Mutations in a nanobody designed against a secondary thiamine-phosphate synthase enzyme

The target was a bacterial secondary thiamine-phosphate synthase enzyme, or possibly one domain of it. The site was a helix and its neighbouring strands and loops.

Target sequence: MPRLVGPEQSRLDTFTGSLSYASSSRGEFIDITGDVSDLVWRSGVRNGIVHVHSWHTTAAIRVNENEPLLMDDFRRMLDRLAPPGGYEHDDMERRVGVPPDEPRNGHSHCQHLLLSSSESLPVQERQLLLGPWQRVFLIELDSPRQRQVTVQVAGM

Starting nanobody: QVQLQESGGGLVQAGGSLRLSCAASGTELSKHATGWYRQAPGKEREFVATILRSGTIDYADSVKGRFTISRDNAKNTVYLQMNSLKPEDTAVYYCAVIQVGGPPTRYWGQGTQVTVSS

Predicted structure:
């Protein structure tokens, strides 16, 4: 006779790592898959979830195929949906507390809104679980900058 | 085919130094996360030091200030300079690279033994 086996009592472990990247241009897709996978392994978490989080409102995290022509298609799509120019955010005279040298980047914020700052992905057998075409990207939407990414792994 | 070959291990007295090398073929180390790990008898393999794809370097707390990781891109080789060695550093040291050619795959070298006597 089969019996139901309840969940094993165990503590959820967490690990938090940081990544930093120097972006080269607007529309750069930085493949960070390897670095995320390294942090997953280092975490010691065997089965769980990794959360990959951009610290920036003009740099996004997404999963897609790493193919250069497809990257060109993505750039055209984003610029079609949120083209440069015409944003209220870029009217510096109407804003309060504007930092010196604030860029005119309303389009970058809108493109970020369409994408996301984070991805959550499965961890299985101490490995980042991805399909054969999936890569984790940090996407620069504004200009060359130093970009911070947090990788948090949680599980057992 | 990715191949990693460690060298430079050996027997050393506590307080001594060793420099490990890891020569790679079938992959370009500068394009991937690359690092050093170690495994003592009866223990799980643990992280020692990593150079990320971005060039950012990280160390395990137990080795900070004593070990230095570096990479020579022209020689496609990663190094671990180990100073102020302690008996608890005794382990097989492995280099590894994470190559993304589909799902991320971690490739390991054969390992090199480091033994630190008291």

The target helix presented T33, G34, D35, S37, D38, L39, W41 and R42, flanked by strand residues L19 to A22 and R135 and loop residues L128, L130 and P132. Numbering is sequential along each chain and follows no antibody scheme. All structures and outcomes were computed, and none was tested experimentally. Each mutant was built on and compared with the incumbent, the best design up to that point.

(1) L52F, in CDR2, was predicted to weaken binding greatly. The leucine had packed against target L19 and D35. The mutant could not be placed reliably on the target, so no contacts were available to explain the loss.

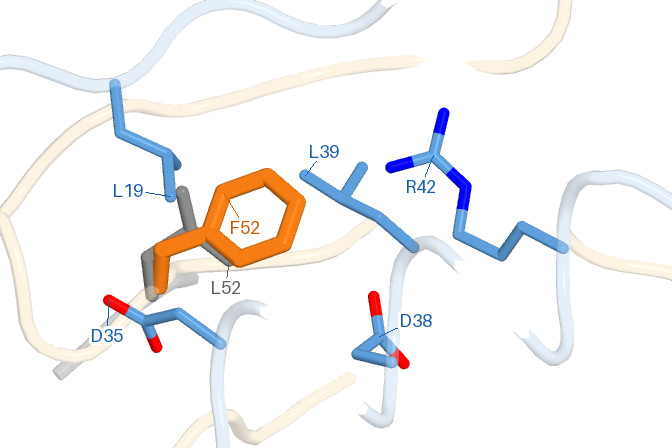
L52F near target L19, D35, D38, L39 and R42, with the old side chain gray, the new one orange and target residues blue. These views use one predicted model apiece and draw its polar contacts as dashes; a bond that most other predictions lack is treated as absent in the text.

(2) I98D, in CDR3, was predicted to weaken binding sharply. The isoleucine had rested on target S37 and D38. No dependable pose emerged, but aspartate probably exchanged nonpolar packing for repulsion from D38.

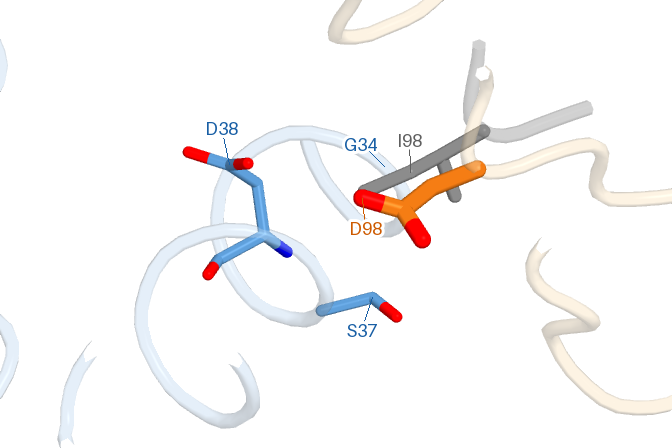
I98D with target G34, S37 and D38.

(3) Together, the CDR3 mutations I98Y and G102T were predicted to weaken binding severely. Nanobody I98 had lain against the helix, while G102 had only grazed target P132 and R135. Tyrosine may have been too bulky, but the binding mode was uncertain and the two effects could not be separated.

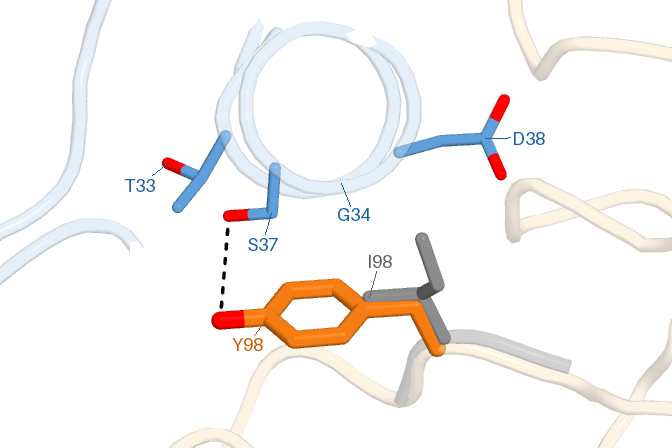
I98Y with target T33, G34, S37 and D38.

(4) I98F was predicted to weaken binding by a wide margin, and its pose was unresolved. Because phenylalanine is nonpolar like isoleucine, the result suggested that the space over target S37 and D38 could not accommodate a ring.

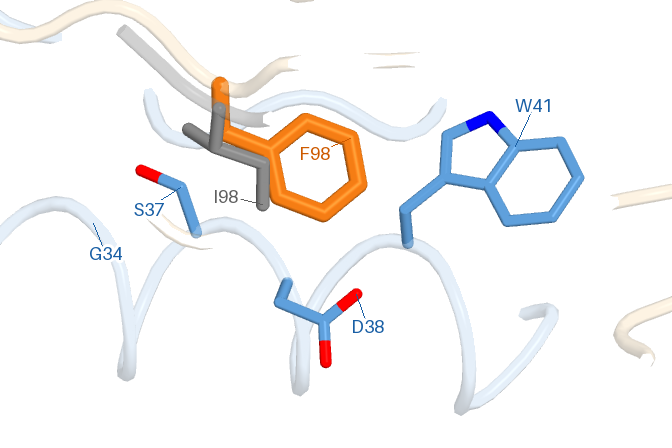
I98F with target G34, S37, D38 and W41.

(5) S54E, in CDR2, was predicted to weaken binding. The serine had packed on target Y21. The mutant's placement was uncertain, though adding a negative charge near target D35 was a plausible cause.

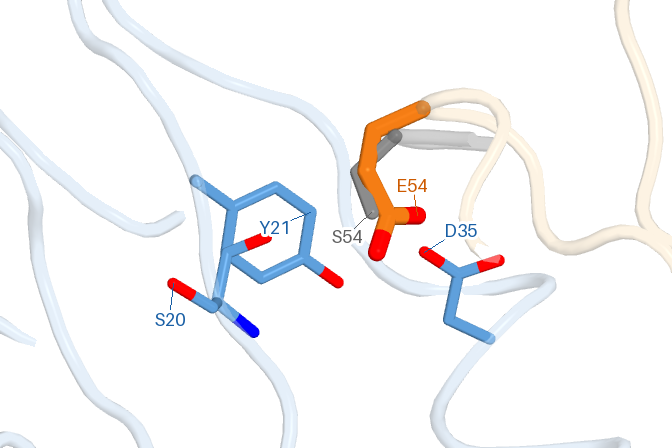
S54E with target S20, Y21 and D35.

(6) The pairing of D58N in CDR2 with G102I in CDR3 was predicted to weaken binding markedly, and yielded no reliable complex. Nanobody D58 had packed on target R42 and formed a salt bridge with it, which neutral asparagine cannot do. Replacing the flexible glycine might also have strained CDR3, and neither mutation could be singled out.

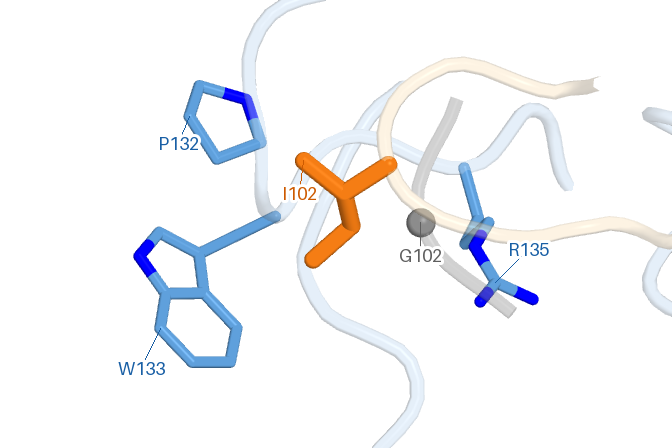
G102I with target P132, W133 and R135.

(7) Combining S54V in CDR2 with R106M in CDR3 was predicted to weaken binding greatly. Nanobody S54 had touched target Y21, while R106 had packed on target W41 and formed a salt bridge with D38. Methionine cannot supply that charge, but the pose was undetermined and valine may also have contributed.

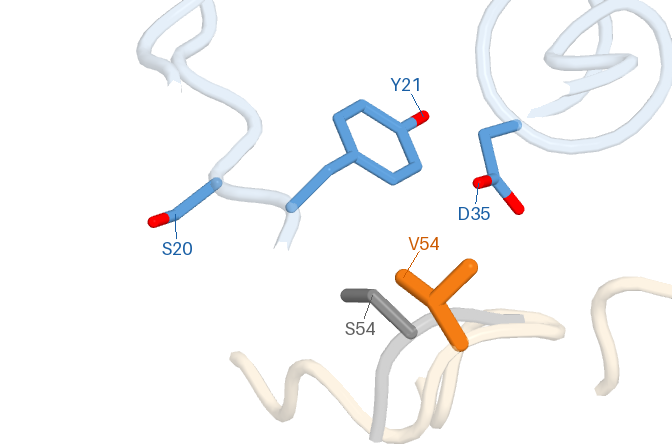
S54V with target S20, Y21 and D35.

(8) For T50D, in CDR2, the prediction was much weaker binding. The threonine had made only glancing contact with target D38 and R42. No trustworthy pose was obtained; repulsion from D38, or the cost of burying a charge, may have outweighed any attraction to R42.

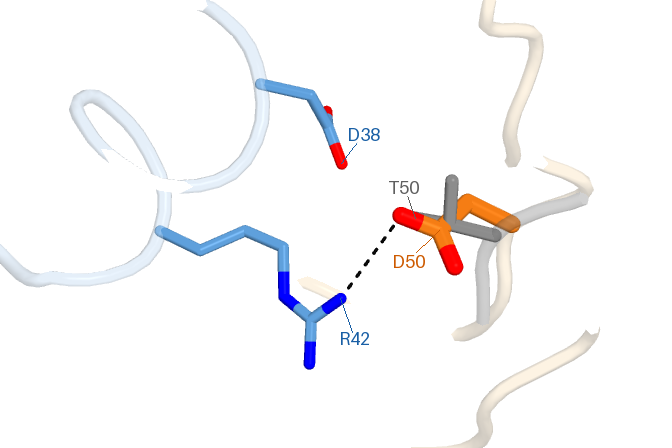
T50D with target D38 and R42.

(9) I98V was predicted to strengthen binding, and the mutant became the incumbent. Where isoleucine had packed on target S37 and D38, valine packed on G34 and D38. Nanobody A33, in CDR1, also gained contact with target D38, and framework E44 formed a salt bridge with target R46. Removing one methylene while keeping the β-branch probably let the nanobody settle closer to the helix.

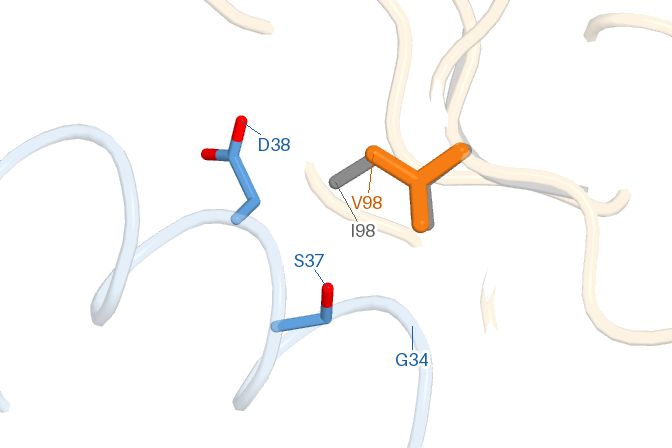
I98V with target G34, S37 and D38.

(10) The CDR3 double mutation P103I and P104W was predicted to weaken binding drastically. Nanobody P103 had packed on target P132, and P104 on T33, S37 and L130. The mutant had no well-defined pose. Losing both prolines may have loosened the loop, or tryptophan may have crowded the site.

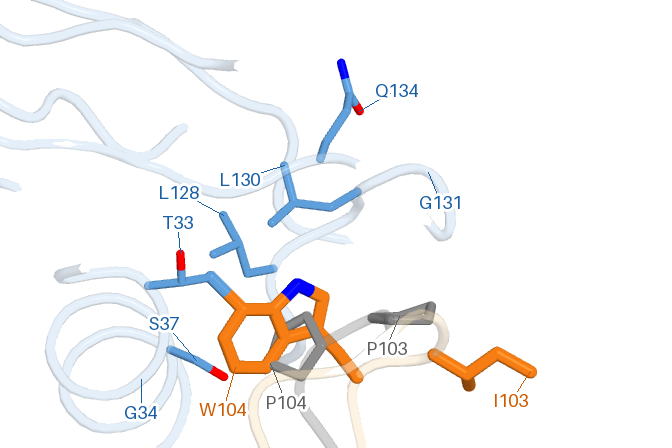
P103I and P104W with target T33, G34, S37, L128, L130, G131 and Q134.

(11) V100I, in CDR3, was predicted to weaken binding. Isoleucine kept the valine's contacts with target T33 and R135 and added G34, but nanobody P104 lost its packing on target S37. The extra bulk may have nudged the loop out of position.

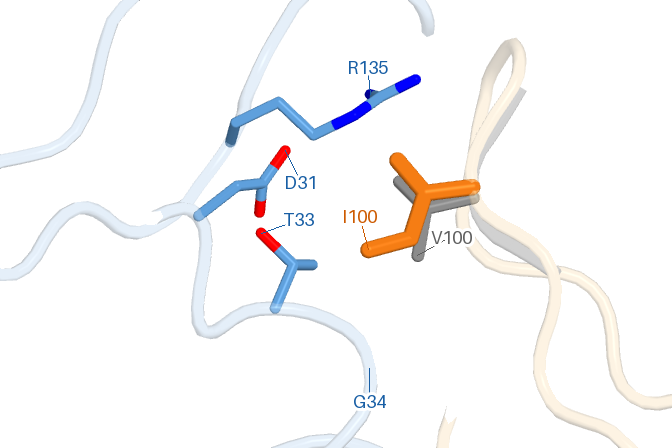
V100I with target D31, T33, G34 and R135.

(12) In CDR2, R53S and S54Q were jointly predicted to strengthen binding, and both were carried forward. S53 kept the arginine's backbone hydrogen bond to target D35 and added a side-chain hydrogen bond to it. Q54 still packed on target Y21, but exchanged the serine's backbone bond to D35 for a bond to the backbone of target A22. Elsewhere, nanobody P104 gained target L128, while L52 lost its packing on target D38 and D58 its packing on target R42. The new hydrogen bonds were a plausible source of the gain, though neither mutation was tested alone.

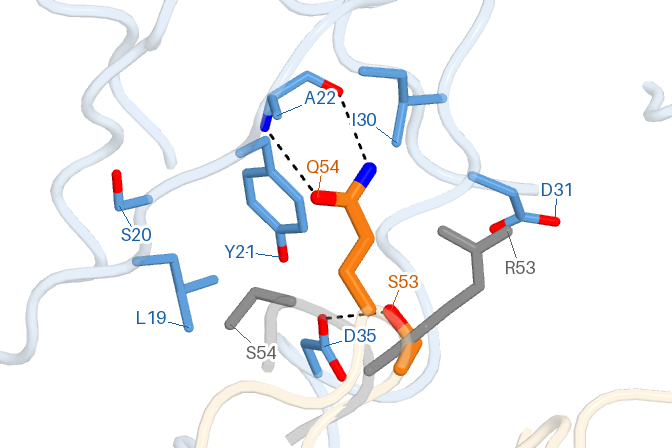
R53S and S54Q with target L19, S20, Y21, A22, I30, D31 and D35.

(13) V98L was predicted to weaken binding steeply. Valine had fitted against target G34 and D38, whereas the leucine mutant could not be positioned with confidence. Leucine is longer and branches farther from the backbone, so this again suggested a tight space favoring a compact β-branched residue.

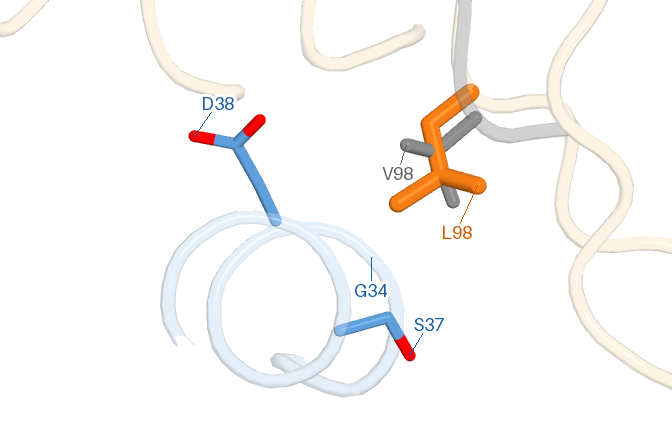
V98L with target G34, S37 and D38.

(14) D58G alone was predicted to weaken binding greatly. The salt bridge to target R42 disappeared, glycine made no lasting contact with the target, and nanobody P104 lost target L128. The missing charge pair was the likeliest cause, consistent with mutant 6.

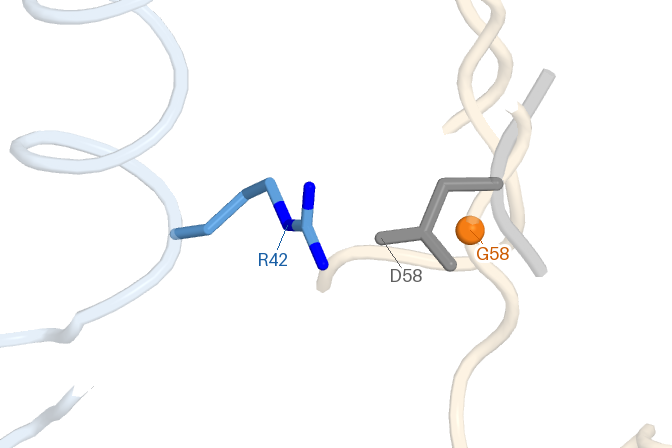
D58G with target R42.

(15) L52F, made on the incumbent carrying S53, Q54 and V98, was predicted to strengthen binding and was retained. Leucine had by then packed only on target D35; phenylalanine also reached the hydrophobic L19 and L39, although nanobody P104 lost target L128. The same mutation had been strongly unfavorable in mutant 1, so the intervening changes presumably altered the fit enough to admit the ring.

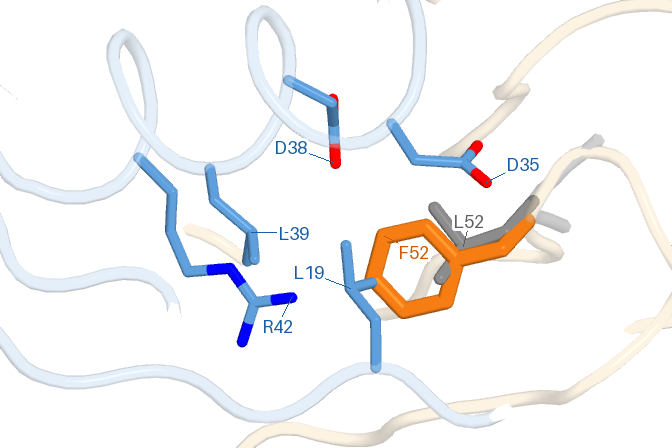
L52F with target L19, D35, D38, L39 and R42.

(16) S53N with Q54V was predicted to weaken binding substantially. N53 kept the backbone bond to target D35 but traded the side-chain bond for one to the backbone of target D31. V54 stayed on target Y21 but lacked the bond to A22. Nanobody F52, T56 and P104 gained contacts with target D38, the S20 backbone and L128, respectively, while V98 lost target G34 and G101 lost a backbone bond to target R135. The new contacts apparently did not make up for those lost, and the mutations' separate roles remained unknown.

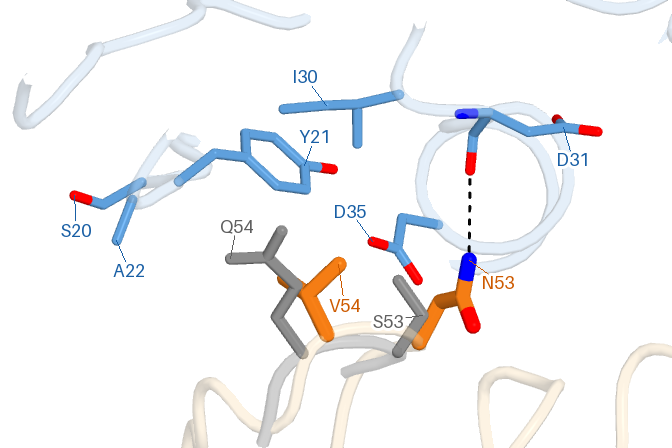
S53N and Q54V with target S20, Y21, A22, I30, D31 and D35.

The best design overall was mutant 15, carrying L52F, R53S, S54Q and I98V. Its interface was modelled with confidence, and it was predicted to bind far more strongly than the starting nanobody.

Final nanobody: QVQLQESGGGLVQAGGSLRLSCAASGTELSKHATGWYRQAPGKEREFVATIFSQGTIDYADSVKGRFTISRDNAKNTVYLQMNSLKPEDTAVYYCAVVQVGGPPTRYWGQGTQVTVSS

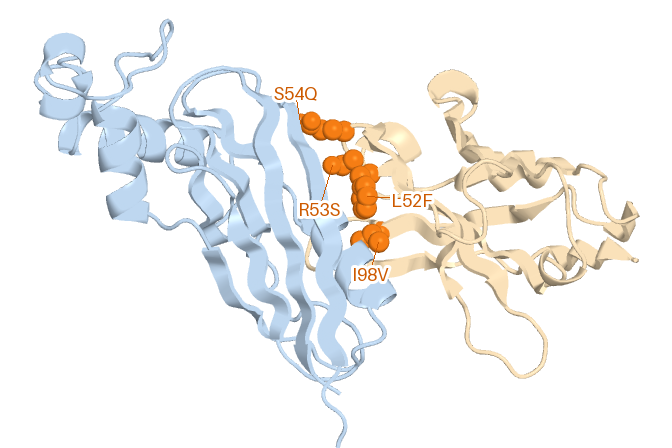
The final complex, with the target pale blue, the nanobody pale orange and side chains that differ from the start as orange spheres.

The predictions favored a close fit along the target helix, with complementary charges: aspartate at nanobody position 58 for target R42, and arginine at 106 for target D38, although the latter was changed only in a pair. Valine was preferred at both 98, over target G34 and D38, and 100, against T33 and R135. In CDR2, the favored combination was serine at 53 and glutamine at 54, hydrogen bonding to target D35 and the A22 backbone. Phenylalanine at 52, covering target L19 and L39, was favored only once S53, Q54 and V98 were present.

Nanobody P103 and P104 packed on target P132, T33 and S37. Framework Y37, R45 and W108 lay against target W41, with Y37 also bonding to D38 and F47 packing on R42, but these framework positions were never varied. The predictions argued against acidic residues at nanobody positions 50, 54 and 98, larger side chains at 98 and 100, removing the charge at 58, and replacing both CDR3 prolines together.